Client: How can a binder cover a greasy helical surface bordered by charged side chains and a polar loop? My target is a DUF222 domain-containing protein from Micromonosporaceae.

Target: MSNQSVSEKALLLAAEARRIAVSQSDQVNEFAVHTKIDTLRKNLDQLRVVLDAARQLNAKGAAIDLTDADAGLATFRGRSGKGVPSNKALDGAINTVSEVSTKIGATLKQAWVDWCDARLGELQVGRRVMLEGKAAHDANLSLRDLEKFRNGEPRAAAITQFRLIHDSLRERLDEAPDPDPQLVELFGRLNAGTTFDKLTADDLTLIHQHKLGSTIEVRRRVS

Starting minibinder: SLQEENEEAIDEFMDLLESGKMTYEQFFDILDTILELMFEIPDGNKKASKKLIKKAKKLFKKVKS

The predicted pose of the binder on its target:
Amino acid sequence: MSNQSVSEKALLLAAEARRIAVSQSDQVNEFAVHTKIDTLRKNLDQLRVVLDAARQLNAKGAAIDLTDADAGLATFRGRSGKGVPSNKALDGAINTVSEVSTKIGATLKQAWVDWCDARLGELQVGRRVMLEGKAAHDANLSLRDLEKFRNGEPRAAAITQFRLIHDSLRERLDEAPDPDPQLVELFGRLNAGTTFDKLTADDLTLIHQHKLGSTIEVRRRVS
Amino acid sequence: SLQEENEEAIDEFMDLLESGKMTYEQFFDILDTILELMFEIPDGNKKASKKLIKKAKKLFKKVKS
């Protein structure tokens, strides 16, 4: 039962070692290919996301030029070869799609900031002083939200939300009464930071007349 | 919607690529078709987008055969 020659056992062990090495190599290669396919999928999804955002912003007049990005993808046309896609072919696709997405993303971010700043510049934010109670609160929250969207990633949903909030805020400000020049001057001092001893009796009367007391916070200075 | 068909086409492309049945030439033909579709959908070219979806589906069938 155990009369096999030493050379016969050595041949069997060598055959088994080769089979194990081939099996381990196949598993490593399969994992590497699966990882590259997942990366390519993620890069294609990212490209779709930035293109959709760019289209939505262009529909609002941003004029983002996608010509250079489209030209960068032309490297895939007319390719020929035999067999299955190599790791080099997968890496090339991964890198090219990523580079195109990065270029579009950078152009999109700059166009987004410029477009947002233009929209914020259209708002008559000084008219906020003529709003009272809930309307004043909602206007301030809307401005905060617009700045948050401007500073964030310009995804399709963010672009839509910015426009809706902007249009609603603009309408509210346009409907506000004409600003009292004395009130505008007072709020300029309050917003720049002032001390209580620098508020005059006329200032306090103005705050009372416009019912602005709940919108003004007084803190004791400790340093 | 065209956006949903685009996503489905990408899903099918990934599945076929994982299957090992896709040749070198089929890989680039399908990839180019999908990339063209991604640019046409944002431009609102519904006619071109539908042509590209049909082209992608034909290419998928060829990989499976």

Consultant: It has to bury hydrocarbon without stranding polar groups. All structures and outcomes here are computational, judged from predicted interfaces rather than assays.

Client: Evaluate leucine in place of binder Gln3 and tyrosine in place of Leu17. The first grazes target Arg48; the second rests against Ile37 and Leu90.

Consultant: A far worse binder, by prediction. No reliable pose emerges, so the cause is uncertain, though tyrosine may be too bulky for that nonpolar patch.

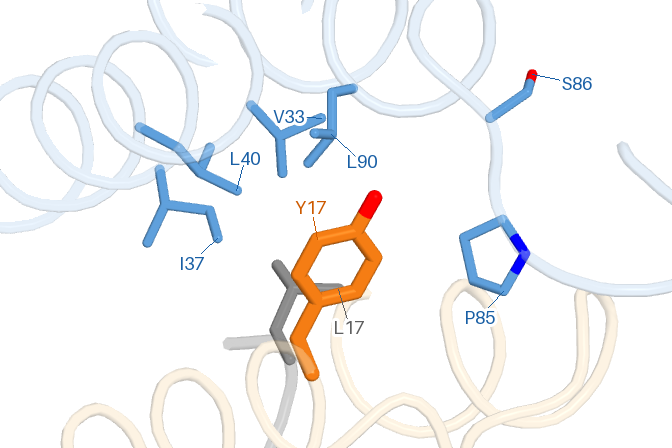
Tyrosine replacing Leu17 near target Ile37 and Leu90, with the old side chain gray, the new orange and target residues blue. In every panel, a dashed line is a polar contact in that particular model; the description keeps to bonds found in a majority of the models.

Client: Would aspartate in place of Ile10, which touches target Arg41, and glycine in place of Met38, which touches target Leu44 and Leu47, gain or lose affinity?

Consultant: They are expected to lose heavily. The model finds no convincing placement. Both swaps remove hydrocarbon, and glycine may also loosen the helix.

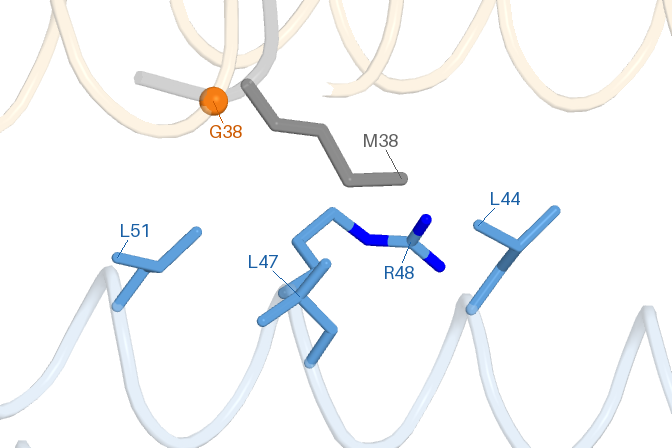
Glycine replacing Met38 near target Leu44 and Leu47.

Client: Binder Glu18 hydrogen-bonds to target His34, and Pro42 meets target Leu51 and Arg55. How would proline at 18 with glutamate at 42 fare?

Consultant: Likely far worse, again without a trustworthy pose. Proline could disrupt the first helix, while glutamate would bring charge beside a leucine.

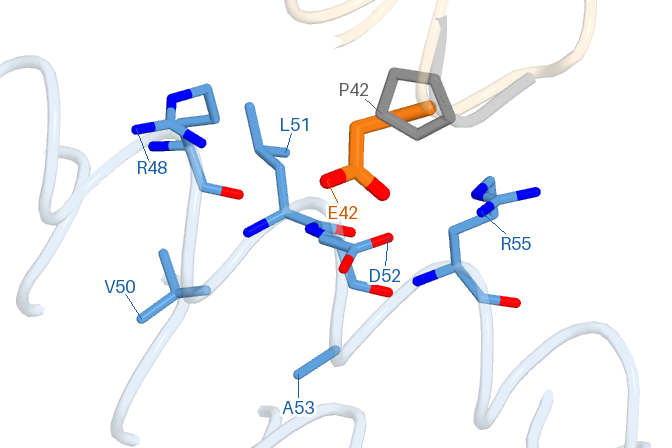
Glutamate replacing Pro42 near target Leu51 and Arg55, overlaid on the earlier pose.

Client: Would glutamine in place of Glu7 and tyrosine in place of Ile41 be a step backward? The originals just brush target Arg48 and Arg55, respectively.

Consultant: Yes, predicted binding worsens. Gln7 hydrogen-bonds to Arg48, but Tyr41 finds no stable partner and binder Ile10 leaves target Arg41. Either swap could be responsible.

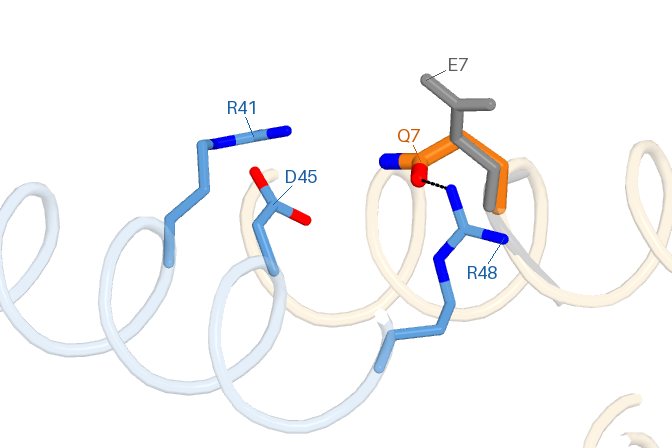
Glutamine replacing Glu7 near target Arg48.

Client: Up, down or flat with glutamine in place of Tyr24 and lysine in place of Asp43? Tyr24 lies along the target's Arg79 to Gly83 loop; Asp43 skims target Arg55.

Consultant: Sharply up in the prediction, making this the working design. Gln24 keeps the backbone bond to target Gly83 and adds hydrogen bonds to Ser86 and the Ser80 backbone. Lys43 forms a salt bridge with target Asp70. Both plausibly help by satisfying polar groups.

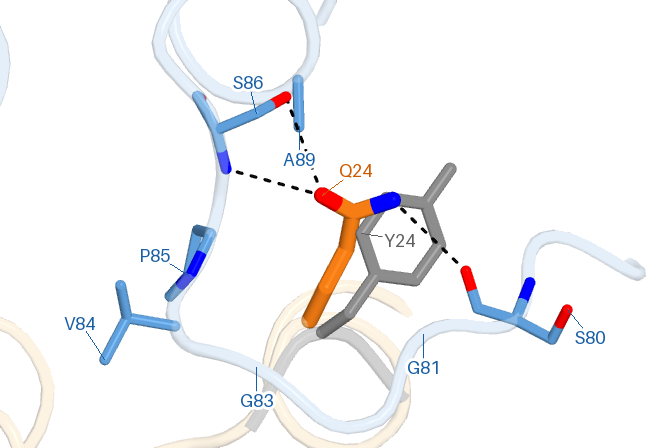
Glutamine replacing Tyr24 near target Ser80, Gly83 and Ser86.

Client: Evaluate glutamate in place of Gln3, now barely reaching target Asp52 and Arg55, with isoleucine in place of Met14, which covers target Leu40 and Arg41.

Consultant: Computationally equivalent, so the working design stays. Glu3 pairs with Arg55 but approaches the like-charged Asp52, and Ile14 trades Leu40 for target Ile37. The gains and losses may cancel.

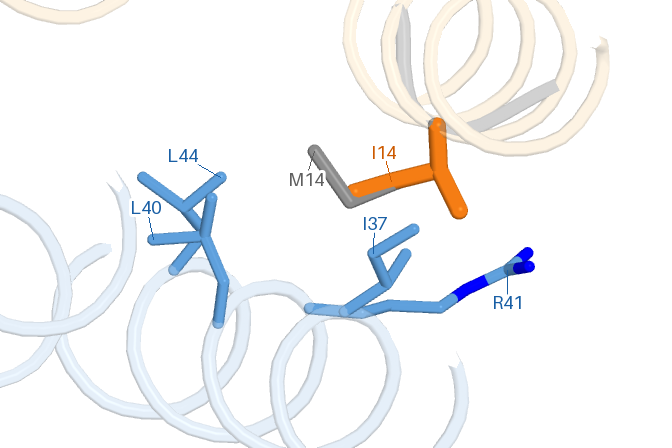
Isoleucine replacing Met14 near target Ile37, Leu40 and Arg41.

Client: Does affinity rise or fall with arginine in place of Asn6, at the fringe of target Arg48, and proline in place of the loop-binding Gln24?

Consultant: It likely falls steeply. Arg6 gains a salt bridge to target Asp52, but Pro24 merely leans on target Ser86. Losing the loop hydrogen bonds probably outweighs the new pair.

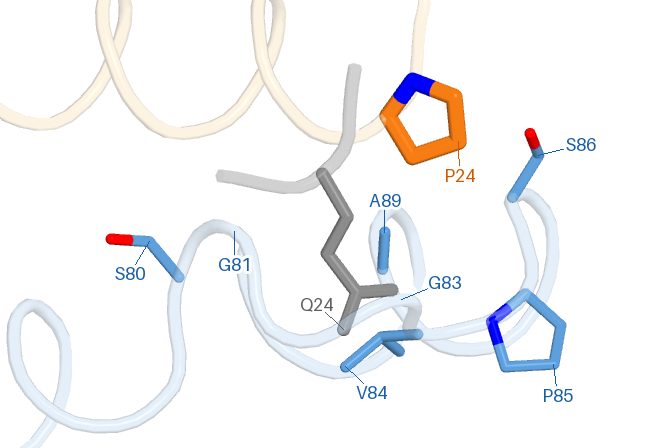
Proline replacing Gln24 near target Ser80 and Ser86.

Client: How would leucine in place of that same Asn6 fare, alongside phenylalanine in place of Pro42, beside target Leu51 and Arg55?

Consultant: Likely better, and both swaps join the working design. Leu6 packs against target Arg48, while Phe42 keeps proline's partners and reaches target Ala54 and Leu66. Extra buried hydrocarbon may explain it, though neither swap is tested alone.

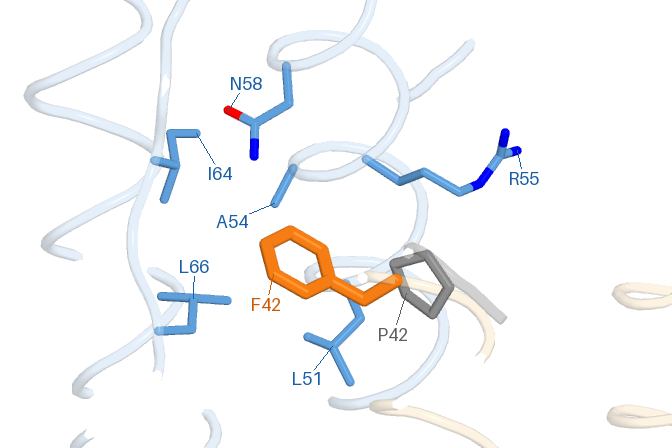
Phenylalanine replacing Pro42 among target Leu51, Ala54, Arg55 and Leu66.

Client: Is lysine in place of Met14, with isoleucine in place of Leu31, a step backward? Met14 contacts target Leu40 and Arg41, and Leu31 target Phe76.

Consultant: More like standing still, the model suggests, so neither is kept. Lys14 holds only Arg41, but Ile31 touches both Phe76 and Leu40, perhaps compensating.

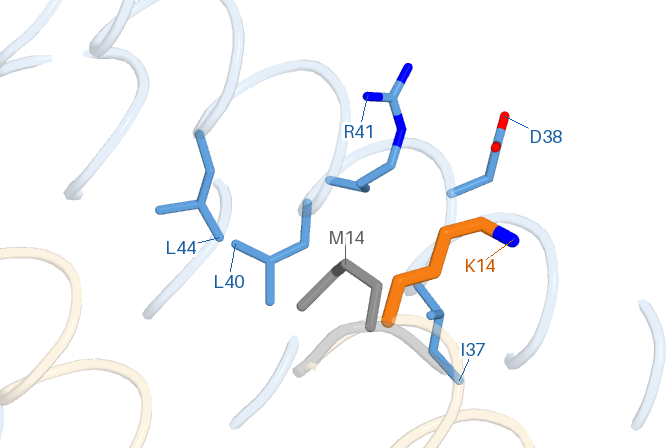
Lysine replacing Met14 near target Leu40 and Arg41.

Client: Up, down or flat with leucine in place of Gln24, at the loop, and proline in place of Phe27, nestled among target Leu40, Pro85, Leu90 and Ala93?

Consultant: Predicted down. The pose shifts, taking Leu24 to target Glu16 and leaving Pro27 without a lasting contact. Removing both the hydrogen-bonding amide and the ring probably unseats this end.

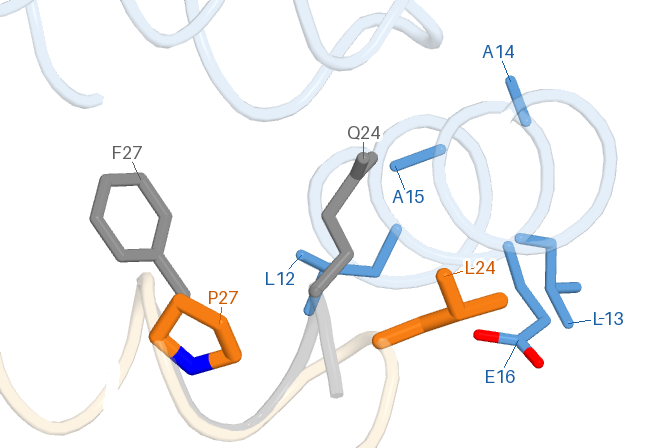
Leucine replacing Gln24 and proline replacing Phe27, with target Leu12 to Glu16 and the old binder overlaid on the new pose.

Client: Evaluate asparagine in place of Gln24, bonded to target Ser80 and Ser86, and methionine in place of Phe42, against target Leu51, Ala54, Arg55 and Leu66.

Consultant: A much worse binder, as modelled. Met42 retains all those partners, whereas Asn24 loses both serines. An amide one carbon shorter may not reach, although losing the ring could matter too.

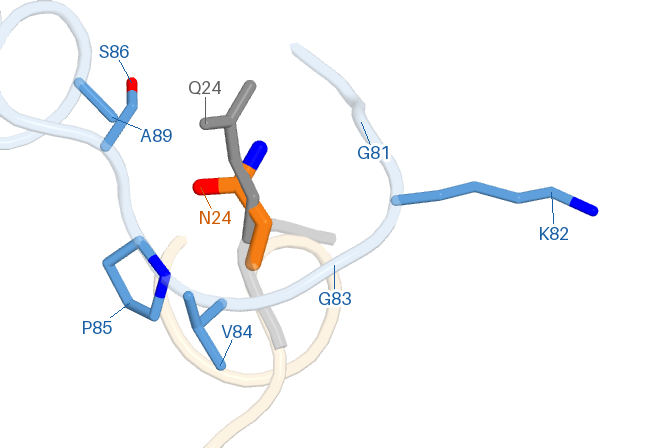
Asparagine replacing Gln24 near target Gly83, Pro85 and Ser86.

Client: Would phenylalanine in place of both Glu18 and Leu35 gain or lose affinity? Glu18 meets target His34 and Ile37, uncomfortably near Asp38; Leu35 touches target Leu73 and Phe76.

Consultant: Likely neither; predicted affinity holds, as does the working design. Phe18 sheds the repulsion but also the His34 hydrogen bond. Phe35 extends to target Leu47 and Val97, yet the added contact brings no evident net benefit.

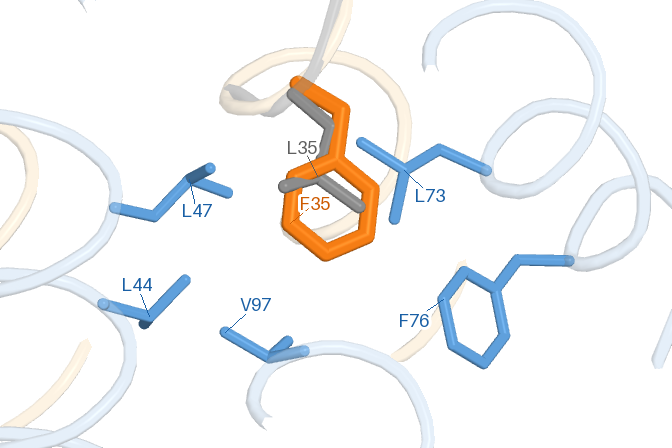
Phenylalanine replacing Leu35 among target Leu47, Leu73, Phe76 and Val97.

Client: How would glutamine in place of Glu7, now salt-bridged to target Arg48, fare with tyrosine in place of Glu18, beside target His34?

Consultant: Likely on par, so we keep neither. Gln7 hydrogen-bonds to Arg48, and Tyr18 to target Asp38. Relieving repulsion may offset the lost salt bridge and some lost packing along the first helix.

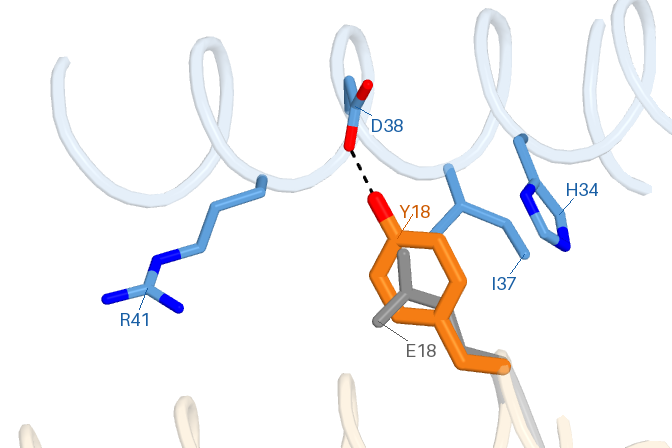
Tyrosine replacing Glu18 near target His34, Ile37 and Asp38.

Client: Would proline in place of Gln24, on the loop, and serine in place of Ile41, scarcely touching target Arg55, set us back?

Consultant: Yes, computed binding weakens. Ser41 stays marginal, while Pro24 only grazes target Pro85. The missing loop hydrogen bonds are again the likelier cause.

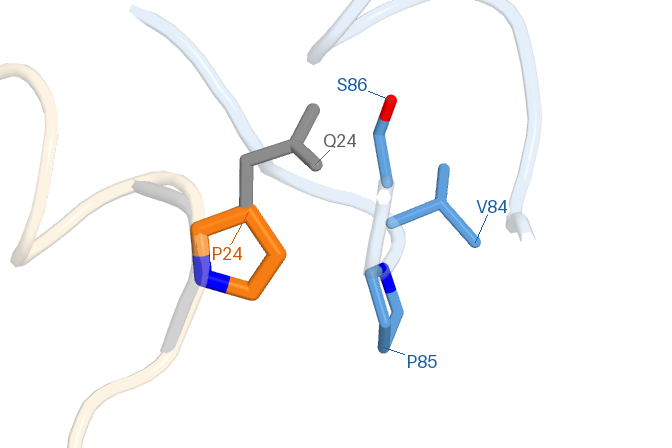
Proline replacing Gln24 near target Val84, Pro85 and Ser86, with the old binder overlaid on the new pose.

Client: Up, down or flat with glutamate in place of Gln3 and isoleucine in place of Leu6? Both originals engage target Arg48, Gln3 through a hydrogen bond.

Consultant: Flat, by prediction. Glu3 loses that bond and sits near target Asp52, and Ile6 hardly reaches Arg48. The contacts don't explain the lack of a penalty.

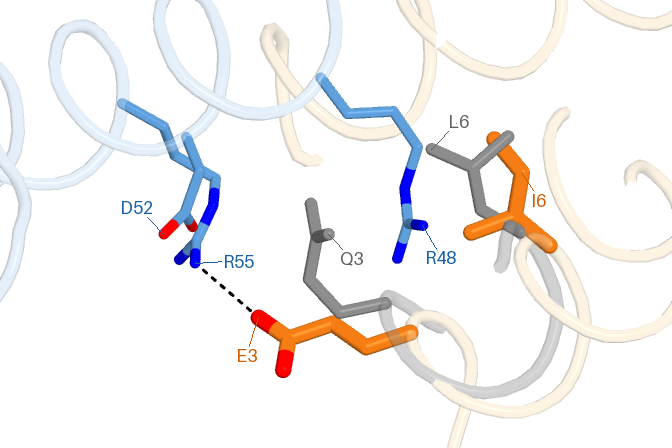
Glutamate replacing Gln3 and isoleucine replacing Leu6 near target Arg48 and Asp52.

Client: Which design comes out best?

Consultant: The one carrying Leu6, Gln24, Phe42 and Lys43, predicted to bind far better than the start: SLQEELEEAIDEFMDLLESGKMTQEQFFDILDTILELMFEIFKGNKKASKKLIKKAKKLFKKVKS

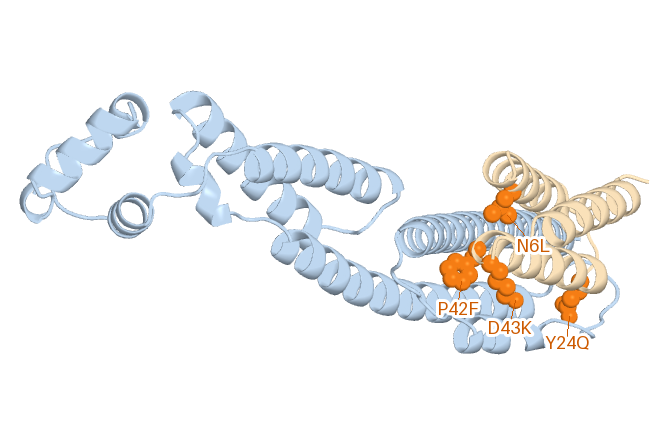
The final complex, target pale blue and binder pale orange, with changed side chains as orange spheres.

Client: So what does this target want?

Consultant: The predictions favor a nonpolar core, with binder Ile10, Leu17, Phe27, Phe28, Leu35, Met38 and Phe39 covering the target's leucines and Phe76, extended by Phe42 toward Leu66. At the rim, they favor Gln24 hydrogen-bonding to the loop, Lys43 facing target Asp70, and acidic Asp11 and Asp32 facing target Arg41 and Arg77. Binder positions 3, 14 and 18 appear tolerant of several side chains.

Since swaps come in pairs, individual blame is inferred. Still, the models argue against shortening Gln24 or removing its amide, stripping hydrocarbon from the core, and introducing proline into the contacting helices.